# Substitutions in a minibinder against a putative pterin-4-alpha-carbinolamine dehydratase

The target, a putative bacterial pterin-4-alpha-carbinolamine dehydratase: MVGRRGQEGAMAADEDTIEPPHGWELTGDRLHRELEFADFTEAFAFMTRVAAEAERMDHHPDWSNSYNTVTIDLVSHDAGGLTSRDQALAEAINSLVDAPDDV

The 94-residue starting minibinder: SSSPRVEIGKAGERYYMLLGYSSNGYVNYYMPAGPPLPDQEKIDRLFEEFEKKYEELLAAKDPAERKRLRREALDIAVKIVDAIEEAERKERAQ

Co-folded model of the target and the binder:
């Protein structure tokens, strides 16, 4: 993740009007989230579900996993910053995080 | 490449799932072989379905067909993780 907020004074108005979806942090020109699961199996199942959504949306996260932790950055590399596709994927991820367990 | 990749397979008696991301990294995972879970036969069939779909994807040349096959392979991967989670819940309830 790149912290570019301080150098982006001319673009602050656009970034200041962007409200990140619940659970996401606007960090530089990216949406950032860190998630912690009970164990690796749950983290991996979550990542698998996100991958399926990203493929349907043709928009993919920049992410990593360490045991039970998943770190996600959303940015549109083609646009050099955030687009509505990043917001849509963040909301899709929120739906996966907020979904009730399928007991 | 910046596209994530999903690979599920079997190496010896172990299942593994691999999620790639960005050109700079991979997440590698082998699901360890343990005692059979409840409904293991269903889980094994889903892995076979995934492997067959993945082979079709590797052989496909048409971009639209490859995109469809990739979606279908990922849908099977979700069914696999669902089945494993359900089997683990049944085991804990015993």
């Amino acid at each position: 993740m790149v912290g570019r907020r301080g150098q982006e004074g001319a673009m602050a108005a656009d970034e200041d009007t962007i409200e990140p979806p619940h659970g996401w942090e606007l960090t530089g020109d990216r949406l950032h989230r860190e998630l912690e699961f009970a164990d690796f199996t749950e983290a991996f199942a979550f990542m698998t579900r996100v991958a399926a959504e990203a493929e349907r949306m043709d928009h993919h996260p920049d992410w990593s996993n360490s045991y039970n932790t998943v770190t996600i950055d959303l940015v549109s590399h083609d646009a050099g910053g955030l687009t509505s596709r990043d917001q849509a994927l963040a909301e899709a991820i929120n739906s996966l995080v907020d979904a009730p367990d399928d007991v | 490449s910046s596209s994530p990749r999903v690979e599920i397979g079997k190496a010896g008696e172990r299942y593994y799932m691999l999620l790639g991301y960005s050109s700079n990294g991979y997440v590698n995972y082998y699901m360890p072989a343990g005692p059979p879970l409840p409904d293991q036969e269903k889980i094994d069939r889903l892995f076979e379905e995934f492997e067959k779909k993945y082979e079709e994807l590797l052989a496909a040349k048409d971009p639209a067909e490859r995109k469809r096959l990739r979606r279908e392979a990922l849908d099977i991967a979700v069914k696999i993780v669902d089945a494993i989670e359900e089997a683990e819940r049944k085991e804990r309830a015993q």

The site was a largely helical face of the target, running from hydrophobic Phe40, Phe44 and Met47, across small Ala45, Thr48, Ala51 and Ala52, to charged Arg49, Glu55 and Arg56. The binder's strands covered the phenylalanines, its second helix lay along the small and charged residues, and a loop reached the target strand carrying Trp63.

All structures and binding changes here were computed by a model, not measured. Each design was made from, and compared with, the best so far, called the template.

## Lys67→Arg

Lys67→Arg, in the binder's second helix, was neutral by the score and was not kept. Lysine had only grazed target Asp58, and arginine found no lasting partner, so there was apparently little at stake in exchanging these positive side chains.

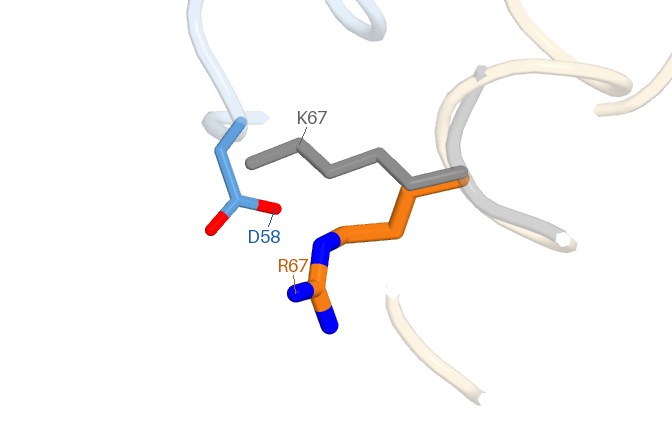
Lys67→Arg near target Asp58, with the old side chain in gray, the new one in orange and target residues in blue. These views use one predicted model apiece and draw its polar contacts as dashes; a bond that most other predictions lack is treated as absent in the text.

## Ser22→Asn

The loop substitution Ser22→Asn left predicted binding about the same, and the template stood. Serine's marginal contact with target Asp62 disappeared, and asparagine made no steady replacement. Binder Leu19 also came off target Phe44, at no evident net cost.

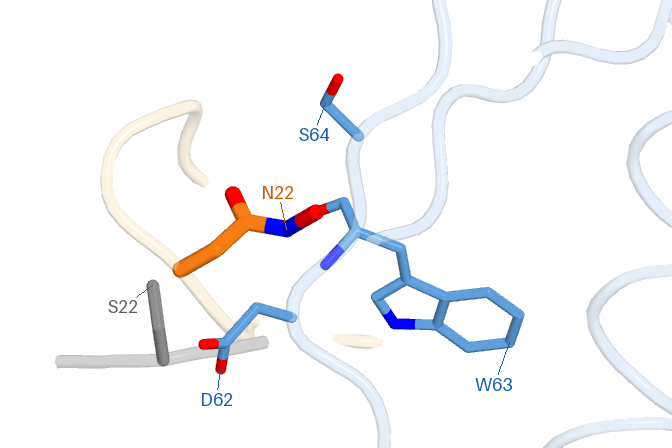
Ser22→Asn beside target Asp62, Trp63 and Ser64.

## Met17→Tyr and Val81→Glu

Together, Met17→Tyr and Val81→Glu were predicted to be damaging and were dropped. Met17, on the binder's second strand, had rested against target Phe44, and helical Val81 against target Ala45 and Thr48. The model could not place the new binder reliably. Burying a charge at position 81 may have been costly, but neither substitution was tested alone.

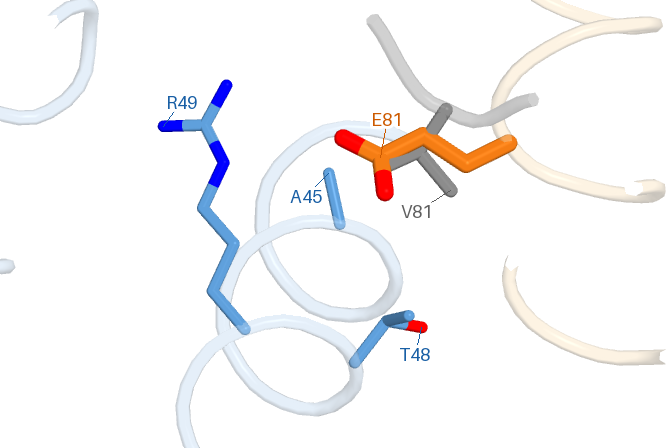
Val81→Glu with target Ala45, Thr48 and Arg49.

## Glu85→Gln

With Glu85→Gln in the second helix, the design was superior by the score and became the template. A salt bridge to target Arg49 gave way to a hydrogen bond, and the binder repositioned. Target Glu42 lay nearby, so a neutral amide may have suited this mixed-charge patch better than an acid.

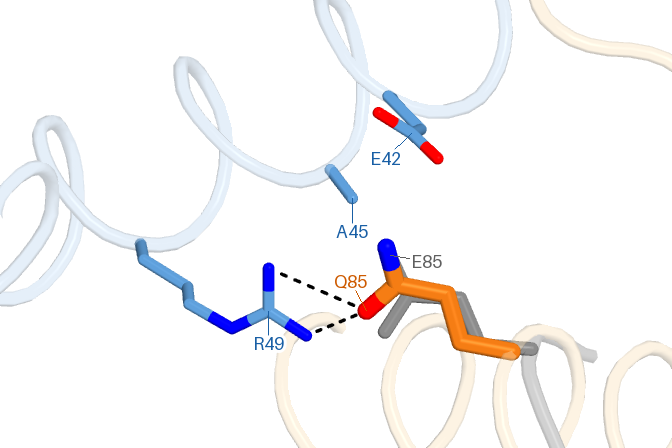
Glu85→Gln among target Glu42, Ala45 and Arg49.

## Arg5→Phe

Arg5→Phe, in the binder's N-terminal loop, made the design far more likely to bind, by the model, and was carried forward. Neither side chain touched the target consistently. Elsewhere, binder Ser23 gained hydrogen bonds to the backbone of target Trp63, and binder Gln85 settled against target Ala45. The benefit therefore seemed indirect, by a route the contacts did not reveal.

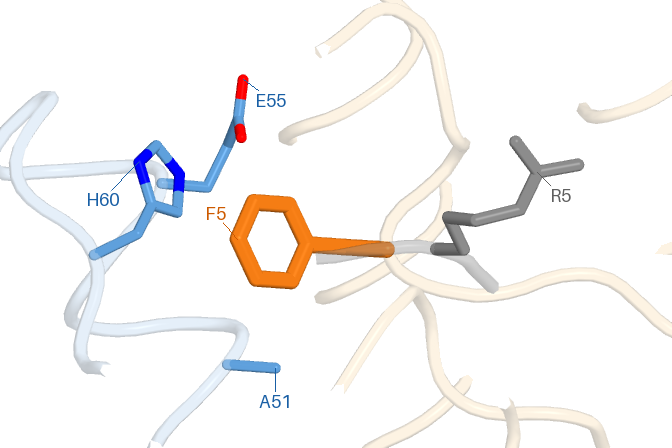
Arg5→Phe, shown with target Ala51, Glu55 and His60.

## Val78→Ile

The second-helix substitution Val78→Ile was far inferior by the score and was discarded. Isoleucine met target Thr48 and Arg49 just as valine had, but binder Ser23 lost its bonds to target Trp63. An extra carbon in a snug spot may have been enough to disturb that distant loop.

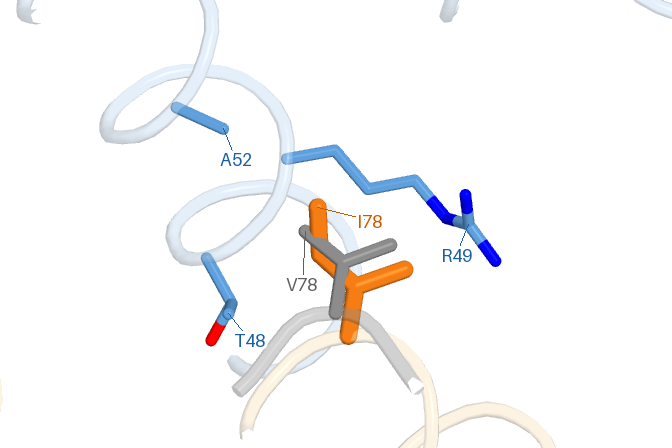
Val78→Ile with target Thr48, Arg49 and Ala52.

## Gln85→His

Gln85→His was predicted to be severely damaging, so glutamine stayed. In this template it hydrogen-bonded to target Glu42 and Arg49 and leaned on Ala45, whereas histidine only brushed Glu42. The stiffer ring probably could not span the same partners. Binder Leu19 also left target Thr48, and the binder's Ser23 bonds were lost.

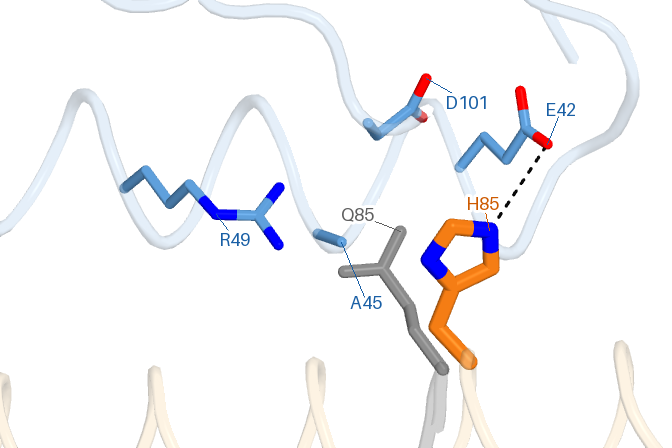
Gln85→His amid target Glu42, Ala45, Arg49 and Asp101.

## Val27→Ala and Tyr29→Met

A design combining Val27→Ala in a loop with Tyr29→Met in the third strand was less likely to bind, by the model, and was set aside. Valine had touched target Phe40, Phe44, Met47 and Asn65, and tyrosine had covered Phe40, Thr41 and Phe44. Alanine held none of these, and methionine merely skimmed the phenylalanines. The binder moved and lost its Ser23 bonds, plausibly because the pair supplied less hydrophobic surface.

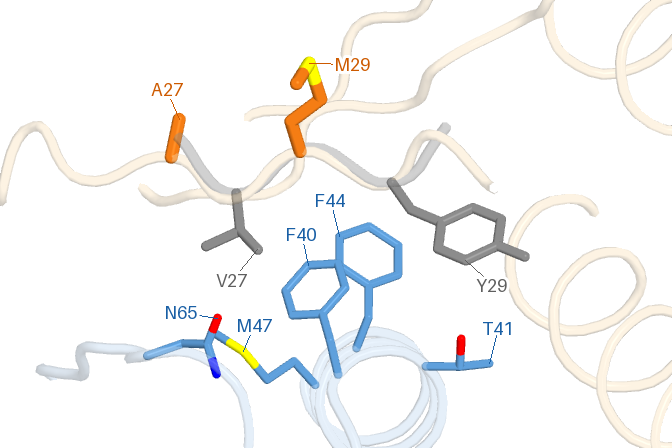
Val27→Ala and Tyr29→Met with target Phe40, Thr41, Phe44, Met47 and Asn65.

## Phe5→Pro and Ala77→Val

Pairing Phe5→Pro with Ala77→Val was markedly inferior by the score, and neither was retained. Proline reached target His60, and valine, in the second helix, firmed up a faint contact with target Thr48. Binder Val6 and Met17 gained contacts too. However, binder Leu19 lost target Thr48 and binder Ser23 released target Trp63, losses that may have outweighed the gains.

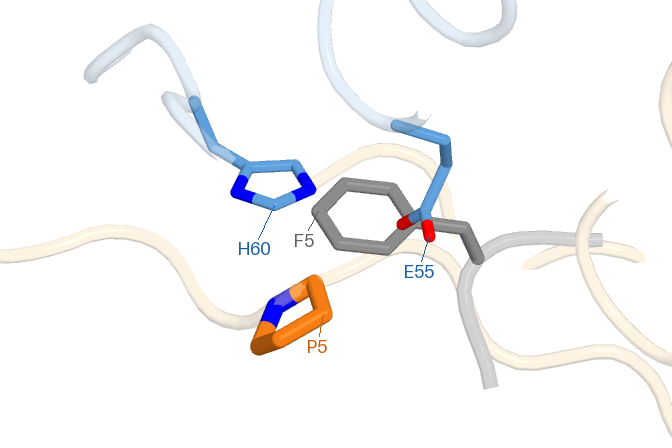
Phe5→Pro near target Glu55 and His60, with the old binder overlaid on the new pose.

## Phe5→Met and Tyr29→Arg

The model rated Phe5→Met with Tyr29→Arg much less likely to bind, leaving the template unchanged. Methionine found target Ala51 and His60, but arginine abandoned tyrosine's place on target Phe40, Thr41 and Phe44. Although binder Tyr30 picked up Phe44, the binder lost its Ser23 bonds and Leu19's contact with target Thr48. A charge presumably suited the aromatic patch poorly, though the two effects could not be separated.

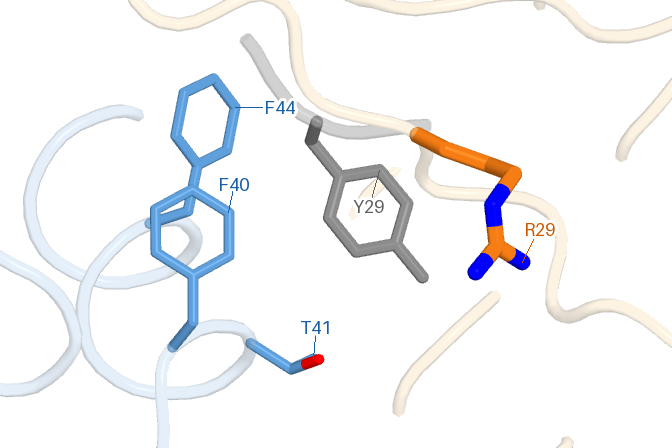
Tyr29→Arg with target Phe40, Thr41 and Phe44.

## Ile84→Met

Ile84→Met, in the second helix, was predicted to be highly damaging and was rejected. Only a glancing contact with target Thr41 vanished locally, too little to explain the result. The accompanying loss of binder Ser23's bonds to target Trp63 may have mattered more.

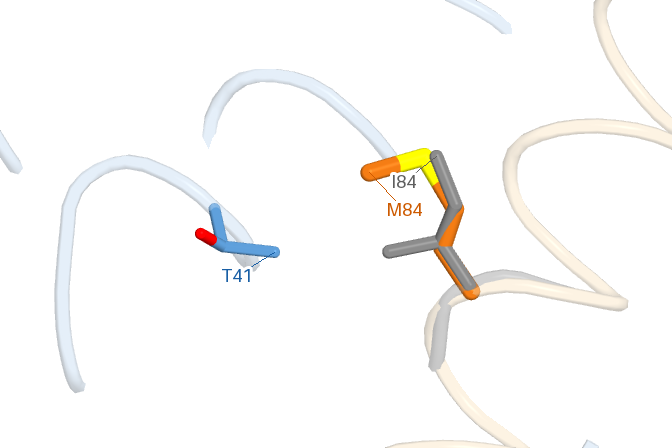
Ile84→Met beside target Thr41.

## Phe5→Tyr and Ile84→Met

Phe5→Tyr plus Ile84→Met scored as far inferior to the template and was not adopted. Neither new side chain engaged the target steadily. Binder Leu19 left target Phe44 and Thr48, and binder Ser23 lost its backbone-to-backbone bond with target Trp63. Since Met84 alone had already been very costly, this said little about tyrosine.

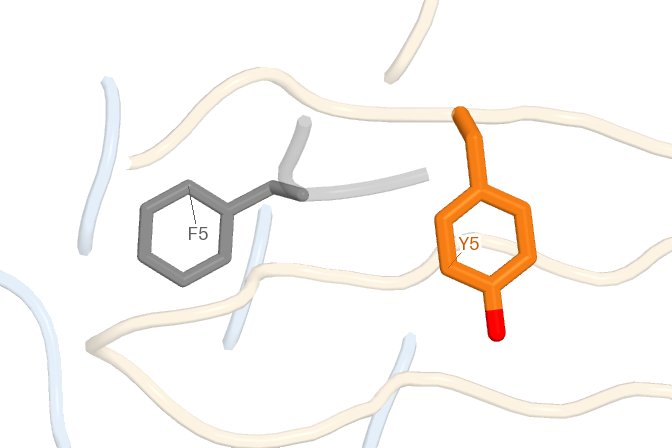
Phe5→Tyr, with the old binder overlaid on the new pose and no target residue near enough to draw.

## Ser3→Pro and Gly20→Leu

The loop substitutions Ser3→Pro and Gly20→Leu were jointly predicted to be advantageous, and both entered the template. Neither position had a stable target contact before or after, and binder Leu19 lost target Thr48, so contacts did not explain the gain. Adding proline and removing glycine both restrict a backbone, so either might have steadied the loops.

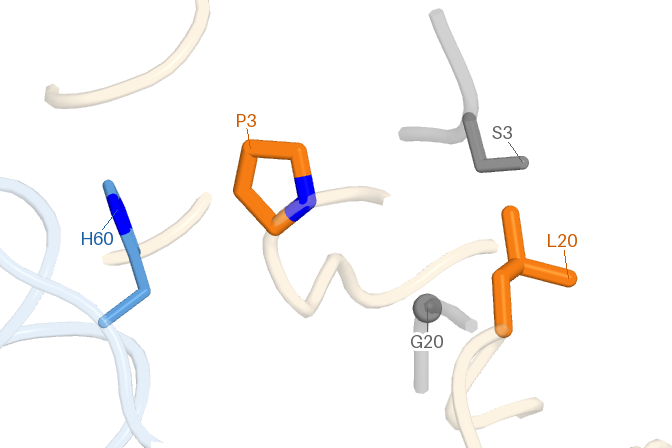
Ser3→Pro and Gly20→Leu with target His60, the old binder superimposed on the new pose.

## Pro4→Trp

Pro4→Trp, in the N-terminal loop, gave a design inferior by the score, so proline remained. Both residues lay against target His60. The bulky indole added no new partner and may have sacrificed useful rigidity.

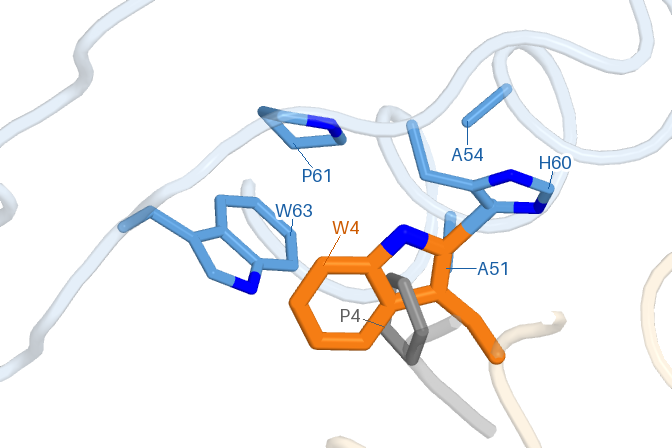
Pro4→Trp with target Ala51, Ala54, His60, Pro61 and Trp63.

## Tyr21→Glu

By the model, binding was far less likely after the loop substitution Tyr21→Glu, which was dropped. Tyrosine had rested on target Trp63, while glutamate held nothing. The binder changed position, with its Met17 and Leu19 leaving the target's Phe44 patch and its Leu18 moving in. This suggested that the aromatic ring helped set the binder's orientation.

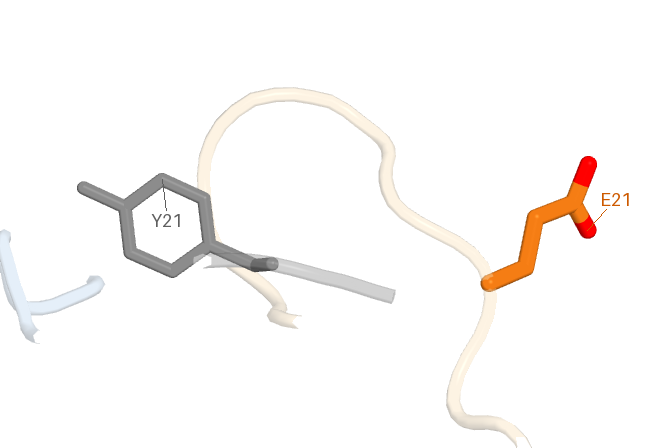
Tyr21→Glu, with the old binder superimposed on the new pose and no target residue within drawing range.

## Val6→Phe

On the first strand, Val6→Phe was predicted to be damaging and went no further. Phenylalanine reached target Thr48, where valine had made no regular contact. That added contact did not account for the decline, though the ring may have crowded its neighbours.

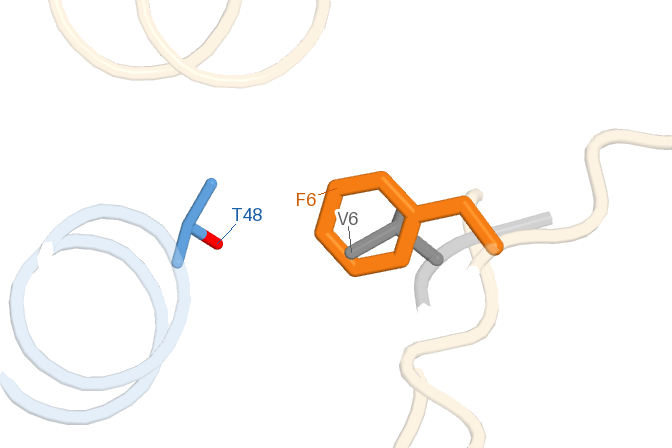
Val6→Phe next to target Thr48.

## Gln85→Arg

Gln85→Arg proved greatly inferior by the score, and the template was kept. Arginine formed salt bridges with target Glu42 and Asp101 and still touched Ala45, but it replaced glutamine's hydrogen bond to target Arg49 with a nearby positive charge. That repulsion may have outweighed the new bridges.

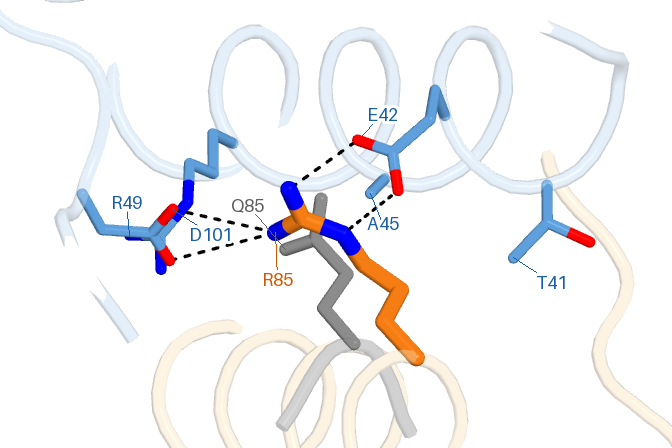
Gln85→Arg among target Thr41, Glu42, Ala45, Arg49 and Asp101.

## Gln85→Ala

Gln85→Ala left the design less likely to bind, by the model, and was not carried forward. Alanine only just reached target Glu42, giving up the hydrogen bonds to Glu42 and Arg49 and the contact with Ala45. Binder Arg71 gained contact with target Glu55, evidently without compensating. Glutamine thus seemed to offer more than neutrality alone.

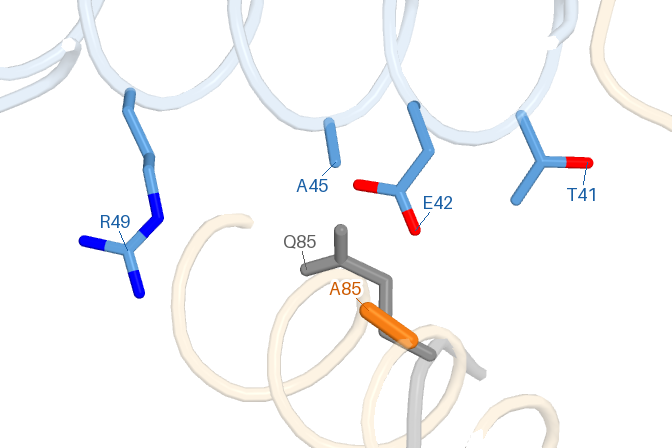
Gln85→Ala with target Thr41, Glu42, Ala45 and Arg49.

## The final design and what the target wants

The best design carried Ser3→Pro, Arg5→Phe, Gly20→Leu and Glu85→Gln. It was far superior to the start by the score, and its interface was modelled with confidence.

Final sequence: SSPPFVEIGKAGERYYMLLLYSSNGYVNYYMPAGPPLPDQEKIDRLFEEFEKKYEELLAAKDPAERKRLRREALDIAVKIVDAIQEAERKERAQ

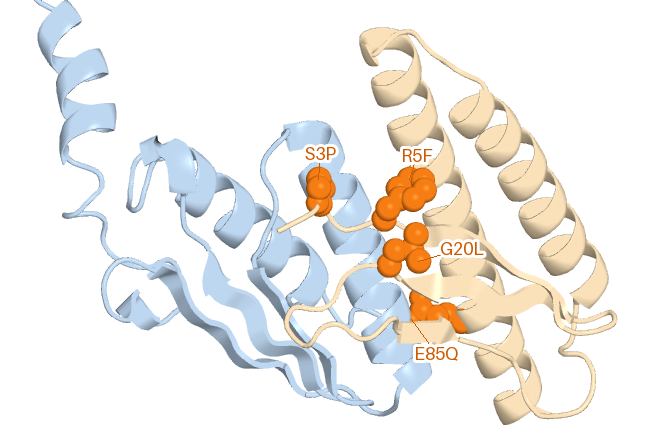
The whole final complex, with the target in pale blue, the binder in pale orange and side chains that differ from the start as orange spheres.

The predictions favored aliphatic binder residues Leu74, Val78 and Val81 against the target helix, and hydrophobic Met17 and Leu19 over target Phe44. At target Trp63, they favored an aromatic residue at binder position 21 and hydrogen bonding from binder Ser23 to the target backbone. Binder Lys67, Arg70 and Asp82 supplied salt bridges to target Asp58, Glu55 and Arg49, respectively. Between target Glu42 and Arg49, glutamine's neutral amide did best at position 85. In the binder's loops, the model preferred Pro4 against target His60, along with Phe5 and the Pro3/Leu20 pair, which seemed to act indirectly.

The predictions argued against a charge at 85, an acid at 21, extra bulk at 4, 6 or 78, and methionine at 84. Changes at 17, 27, 29, 77 and 81 also fared poorly, though they were tried only in pairs. Many inferior designs lost the Ser23 bonds, even when they gained contacts elsewhere, so the predictions favored keeping that loop seated on the target strand.